# Substitutions in a minibinder against delta(5)-3-ketosteroid isomerase

The starting design was a 64-residue helical minibinder that laid its third helix across delta(5)-3-ketosteroid isomerase from Sphingomonadales. All structures and binding outcomes here were computed from predicted complexes, not measured.

Target sequence: MPELPEMAKGQLAGQAGALPAEHIRDVFVRYTELFSDCDDDGVAALYAEDAVLRDPVTGPAVQGRQAIRDWYQMAFDAMDCPMDMRLEGAVRVAGNLAAAALVVRTHSNGQPLRVDTLDVMQFNDDGLIAAMDAYFGPSNYHMD

Starting binder: MTLKEMQKILDEVIEKHPDASKEEIFELVKERLIEEKGFDKDSIVQQAIFFFAFEVAYVMYENR

Predicted complex (target, then binder):
């Protein structure tokens, strides 16, 4: 990887000491696999004990790993499993903050459903998700 | 509760209240769940799941 240009060194100084970007990208990949398999325990294990989830970001905060696990359990029970969640493009990483576009394909009452989300994650120093905000609204739904 | 059940309740509420706003429909659907399905209005997890499931169902209704 080439050295940063001089102008970027000042812009990015606040990101020193961050987790390896490869770890963060790996968490997003693992998240998509566990989510696709409707593995509520597996998804919750990616989160810190005191993590916060907002899904969608406009909704109520779910506080703590156990409550987050229960949220995923109920969400997976509401949907047809397994699902197909994939990364769309590269994960954007800035220090311990990251965002990735995701495409989720599933069915509801036999009808195909696609949802395009942007998932924003903050990581703690142990490499666990400390906060997760899922950005999507009505314009992100496709029922073909 | 499944999305199928949410969609059914949503359709019934909309039919009964054709002039209601999305926000009014949201509260009416919640009231139905409290009365009929054992929804715990004091559970933060259930509130968060309801918020998620309602958004999905409402978008599906709008795209029919």
């Amino acid at each position: 990887m080439p050295e940063l240009p001089e102008m970027a060194k000042g812009q990015l100084a606040g990101q020193a000491g961050a987790l390896p970007a490869e770890h963060i990208r790996d968490v997003f990949v693992r998240y998509t696999e566990l989510f696709s398999d409707c593995d509520d325990d597996g998804v919750a294990a990616l989160y810190a004990e005191d993590a916060v989830l907002r899904d969608p970001v406009t909704g109520p905060a779910v506080q703590g790993r156990q409550a987050i696990r229960d949220w995923y359990q109920m969400a997976f029970d509401a949907m047809d499993c397994p699902m197909d969640m994939r990364l769309e493009g590269a994960v954007r990483v800035a220090g311990n903050l990251a965002a990735a576009a995701l495409v989720v394909r599933t069915h509801s009452n036999g009808q195909p459903l696609r949802v395009d989300t942007l998932d924003v994650m903050q990581f703690n120093d142990d490499g666990l998700i400390a906060a997760m905000d899922a950005y999507f609204g009505p314009s992100n739904y496709h029922m073909d | 509760m499944t999305l199928k059940e949410m969609q059914k309740i949503l359709d019934e509420v909309i039919e009964k209240h054709p002039d209601a706003s999305k926000e009014e429909i949201f509260e009416l659907v919640k009231e139905r769940l409290i009365e009929e399905k054992g929804f715990d209005k004091d559970s933060i997890v259930q509130q968060a799941i309801f918020f998620f499931a309602f958004e999905v169902a409402y978008v599906m209704y709008e795209n029919r």

Along helix 3, binder V45 and I49 met the target helix spanning A67 to A75. Binder A48 and F51 lay against the target's P56–P60 loop, and binder F52 reached target P56, W71 and F136. Further along, binder V56, V59, M60 and N63 covered a patch formed by target S108, P138, Y141 and M143. From helix 1, binder K4 touched target N109, and binder Q7 hydrogen-bonded to it.

## Helix 3 between the P56–P60 loop and the W71 helix

The first variant, A48→L, had a predicted consequence for complex formation: a loss against the start, which remained the reference (the best design so far). The alanine had rested on target P60, whereas the leucine variant could not be placed reliably. There may have been too little room beside the loop for a larger side chain.

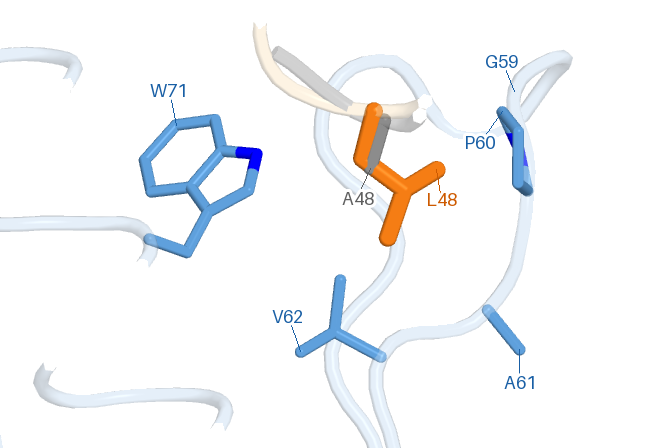
A48→L laid onto the earlier pose near target P60, V62 and W71, with the old side chain gray, the new one orange and target residues blue. Throughout, dashed lines are the polar contacts of just the one model drawn; the description keeps to bonds found in a majority of the models.

Following I49→F, predicted binding was greatly enhanced, and this variant became the reference. The phenylalanine kept target M74 and A75 and traded W71 for A78. Binder V45 and Q46 also picked up target M74, and binder E55 reached target P138. A broad ring probably covered this methionine and alanine surface better than a branched side chain did.

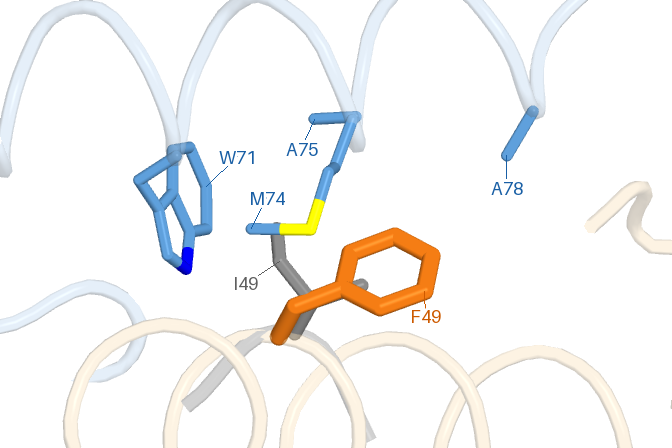
I49→F beside target W71, M74, A75 and A78.

The modelled interface after F51→H was plausibly far less stable, so the reference stood. Phenylalanine had spanned target P56, T58, G59 and P60. Histidine touched only P60, and binder E55 lost target P138. The smaller, more polar ring seemed a poor cover for proline rings and loop backbone.

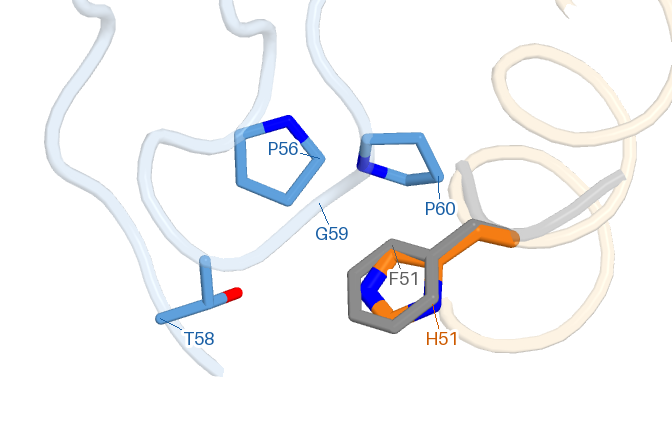
F51→H at target P56, T58, G59 and P60.

The predicted binding outcome for F52→W, compared with the reference, was a gain, and it was carried forward. Tryptophan retained target P56, W71 and F136 while adding A75, A78 and M79. The larger indole apparently bridged the loop and the helix, reaching nonpolar surface that phenylalanine had missed.

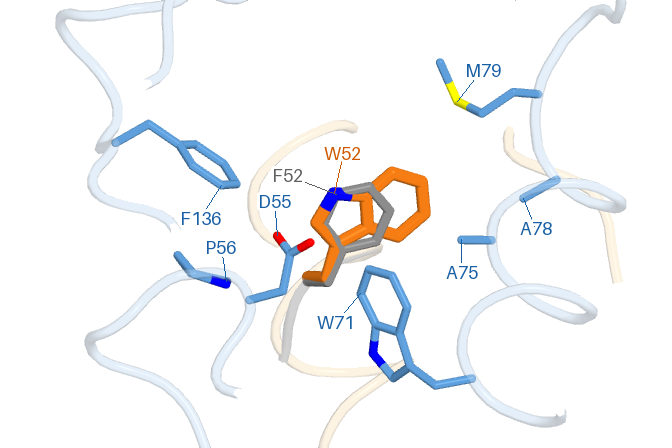
F52→W among target P56, W71, A75, A78, M79 and F136.

The computed effect of Q46→D on binding was neutral, and it was not adopted. Both side chains only grazed target M74, which suggested a tolerant position at the rim. Binder V45 lost its own contact with that methionine at no evident cost.

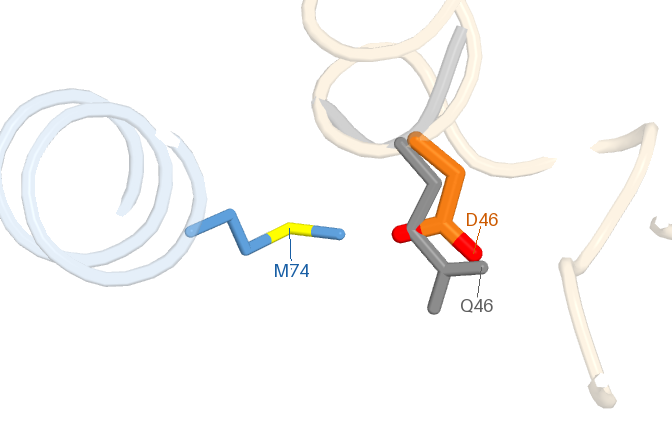
Q46→D next to target M74.

As for Q47→L, predicted binding was essentially unaffected, and glutamine stayed. Leucine turned a glancing touch on target P60 into real packing, while binder M60 lost target Q111. Extra nonpolar contact at the loop's edge therefore brought no net benefit.

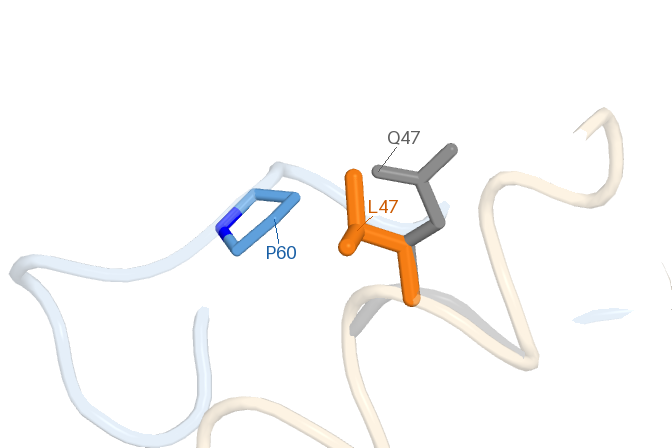
Q47→L next to target P60.

Combining L3→E, A48→I, F51→W and M60→S brought a large predicted loss in complex formation, and all four were discarded. In the reference, binder L3 had met target A78 and M79, binder A48 and F51 the proline loop, and binder M60 target S108, Q111 and M143. The variant had no trustworthy pose, so this result could not be pinned on any one substitution.

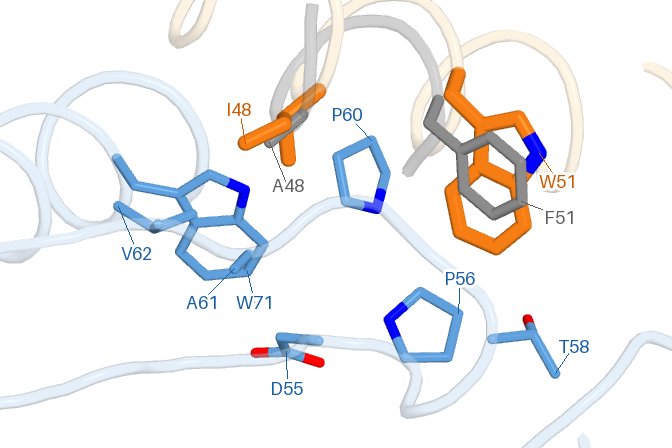
F51→W and A48→I near target P56, T58, P60 and W71.

## The flanks around target P138, Y141 and A78

Following E55→N, predicted binding was about unaltered, and the reference was kept. Glutamate had leaned on target P138, while asparagine made no lasting contact with the target. That contact thus appeared dispensable.

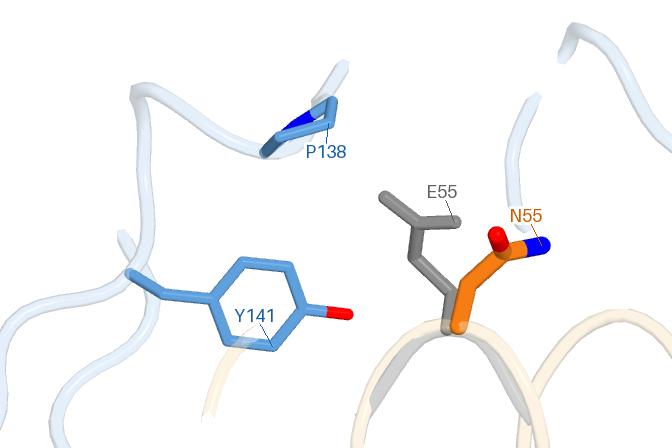
E55→N near target P138 and Y141.

The modelled interface after L3→E alone was plausibly much less stable, and leucine was retained. It had packed against target A78 and M79, with a backbone-to-backbone hydrogen bond to A78. Glutamate still touched A78 but gave up that bond and M79, hydrogen-bonding to target S108 instead. Binder K4 also lost target N109. A charge on this nonpolar spot may have shifted helix 1, at a cost the new hydrogen bond did not repay.

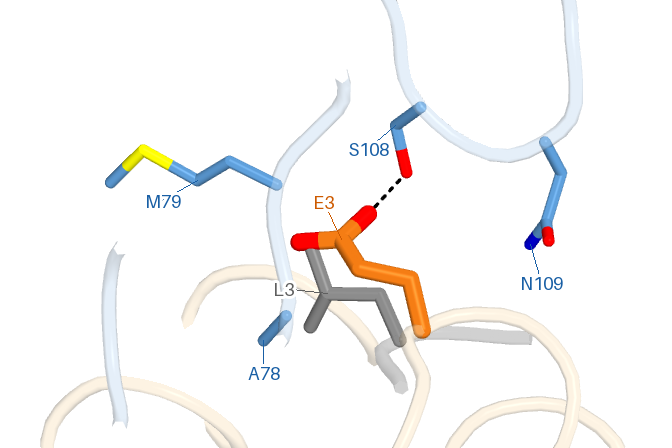
L3→E among target A78, M79, S108 and N109.

Against the reference, the computed outcome for E55→A was a loss, so it was dropped. Alanine had no persistent target contact, and binder M60 lost target Q111. The contacts did not explain this, since losing target P138 with E55→N, or Q111 with Q47→L, had been tolerated. Position 55 may simply have preferred a polar side chain.

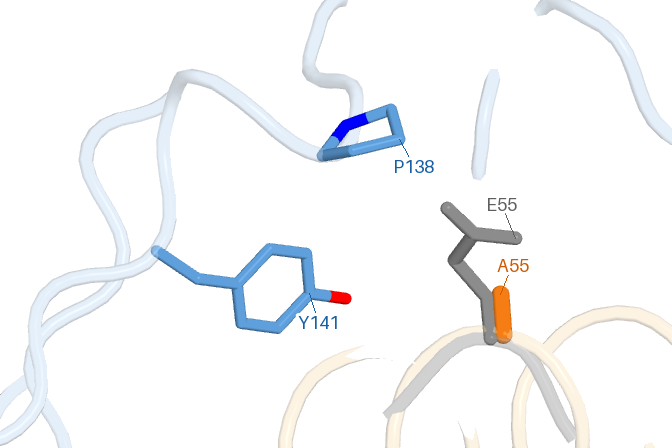
E55→A near target P138 and Y141.

The joint effect of E5→D, M6→V, Q46→D and V56→L on predicted binding was positive, and all four entered the reference. Binder L56 kept target Y141 and extended to L113 on a target strand. Binder positions 5 and 6 had no consistent target contact before or after, and position 46 still only brushed target M74. Meanwhile, binder V45, F49 and W52 lost target M74, A78 and F136, respectively. Leucine's longer nonpolar reach offered one explanation, but it was never tested alone, so the gain belonged to the set.

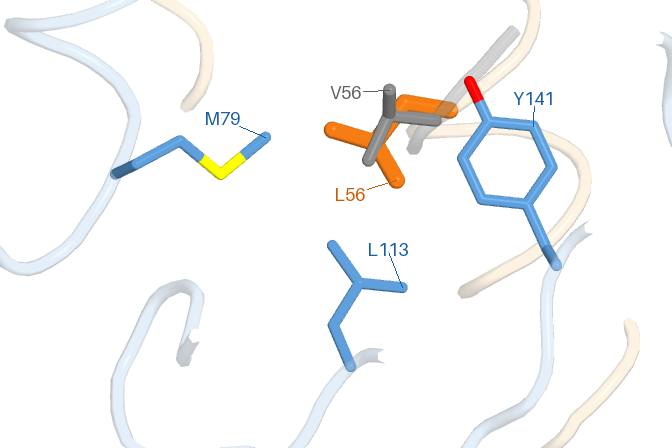
V56→L with target M79, L113 and Y141.

## The proline loop, binder helix 2 and the length of helix 3

With F51→R, predicted binding suffered, and phenylalanine stayed. Arginine held on to target P56 and P60 but lost T58 and G59 between them. Its long chain could apparently reach both prolines without covering the loop as a phenyl ring did.

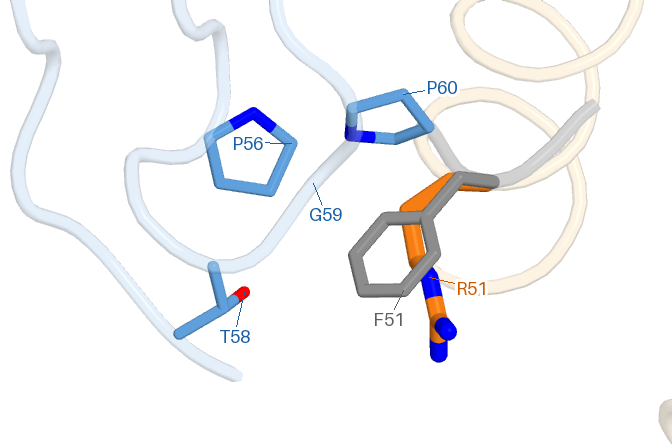
F51→R at target P56, T58, G59 and P60.

F26→Y made no real difference to predicted complex formation and was left out. Neither ring at this helix 2 position engaged the target steadily, so the added hydroxyl presumably had little to offer the interface. Binder M60 regained target Q111 without apparent benefit.

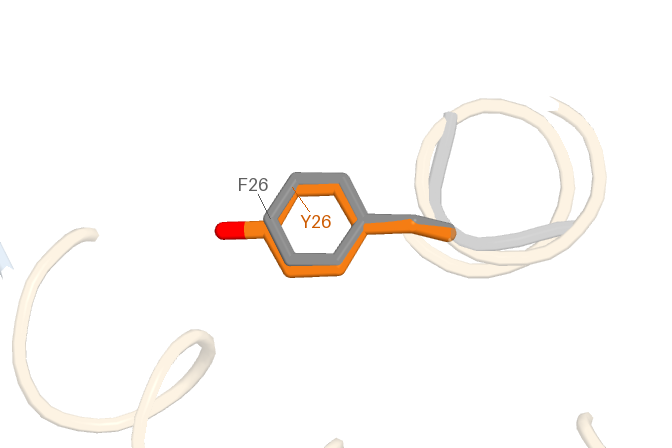
F26→Y on the binder, with no target residue close enough to be drawn.

Following K22→M, V45→I, V59→L and M60→W together, predicted binding was sharply reduced, and none was kept. Binder K22 had skimmed target P138, and binder V45 had sat against target A67, D70 and W71. Binder V59 had covered target P138 and Y141, and binder M60 target M143. No dependable pose emerged for the variant. Enlarging three interface residues at once may have crowded helix 3, though no single cause was isolated.

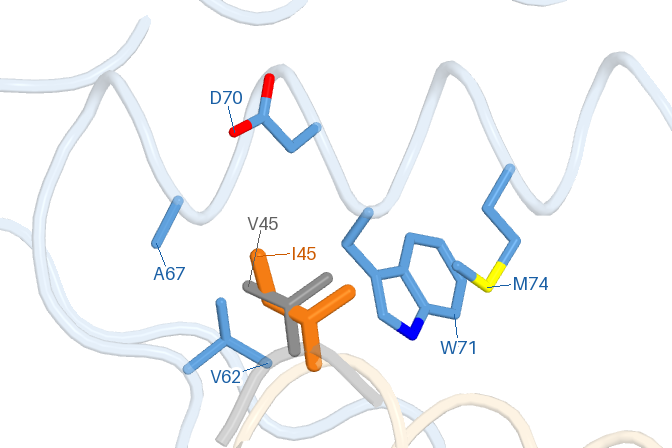
V45→I among target V62, A67, D70, W71 and M74.

After L56→P, the modelled interface was plausibly far less stable, and the reference held. Proline kept target Y141 but lost L113. Binder K4 and Q7 both let go of target N109, and binder W52 exchanged target A78 for D55. Binder F49 and M60 picked up target A78 and S108, respectively. Proline lacks the backbone NH needed for helical hydrogen bonding, so a distorted helix 3 could account for such scattered changes.

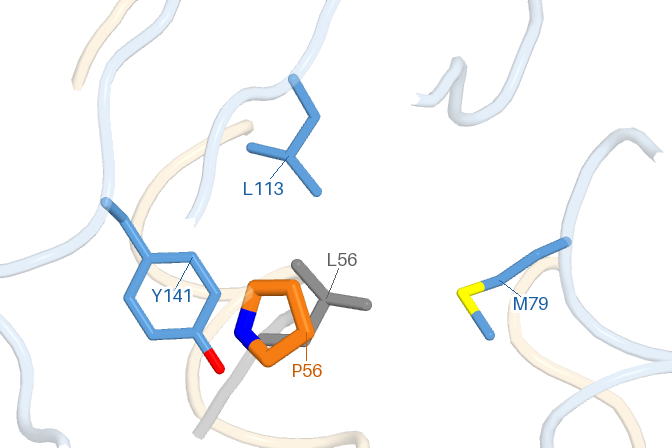
L56→P with target M79, L113 and Y141.

The predicted outcome for F51→L, relative to the reference, was a large loss, and it was rejected. Of the loop from target P56 to P60, leucine touched only P56. Binder W52 also lost target P56, binder K4 lost target N109, and binder E55 lost target P138. Hydrophobicity alone seemed insufficient. Reach may have mattered too, since arginine, which met both prolines, cost less than leucine or histidine.

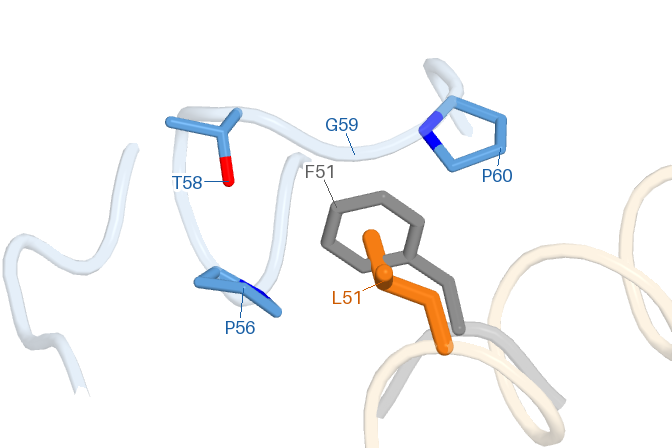
F51→L at target P56, T58, G59 and P60.

The computed effect of L3→R, Q7→M, K22→I and F51→N on binding was strongly negative, leaving the reference unchanged. Binder L3 had rested on target A78, binder Q7 had hydrogen-bonded to target N109, binder K22 had grazed target P138, and binder F51 had covered the proline loop. The variant could not be positioned with confidence. The earlier results at positions 3 and 51 made those substitutions likely suspects, but their shares could not be separated.

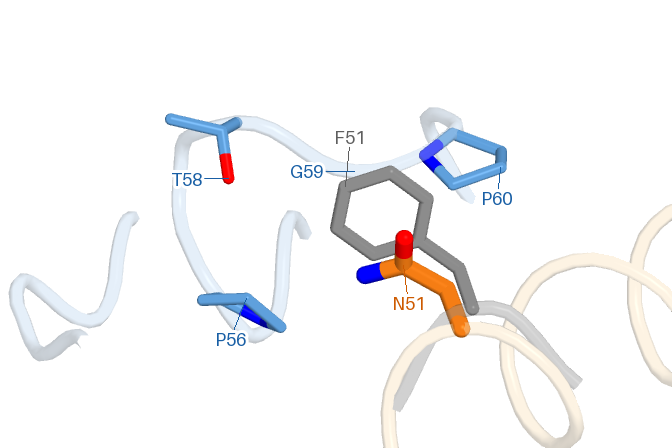
F51→N at target P56, T58, G59 and P60.

## The whole interface

The best design carried E5→D, M6→V, Q46→D, I49→F, F52→W and V56→L. It was predicted to bind far better than the start, with a confidently modelled interface.

Final binder: MTLKDVQKILDEVIEKHPDASKEEIFELVKERLIEEKGFDKDSIVDQAFFFWAFELAYVMYENR

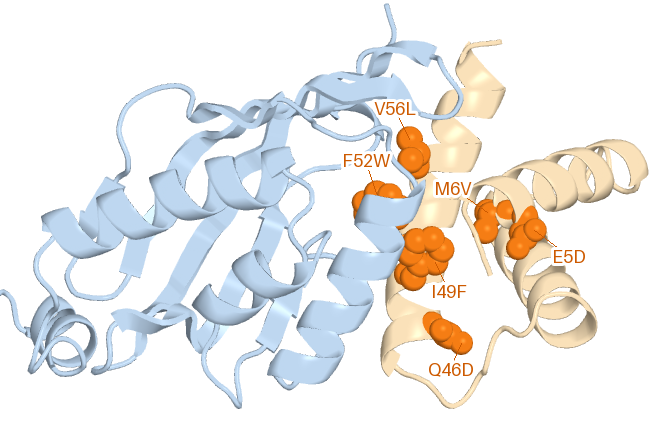
The final complex, with the target pale blue, the binder pale orange and side chains that differ from the start as orange spheres.

The predictions favored an aromatic cluster on binder helix 3: F49 against target M74, F51 across the target's P56–P60 loop, and W52 bridging target P56 and the surface from W71 to M79. Leucine at binder position 56 suited target L113 and Y141, though its support came from a combined change. On helix 1, they favored nonpolar L3 beside target A78. The best design also retained the contacts of binder K4 and Q7 with target N109, and the packing of binder V45, V59, M60 and N63, none of which was changed on its own.

Binder positions 26, 46 and 47 tolerated the substitutions tried, and position 55 did better with glutamate or asparagine than with alanine. The predictions argued against replacing F51, enlarging A48, putting a charge at position 3, introducing proline into helix 3, or bulking up several interface residues at once.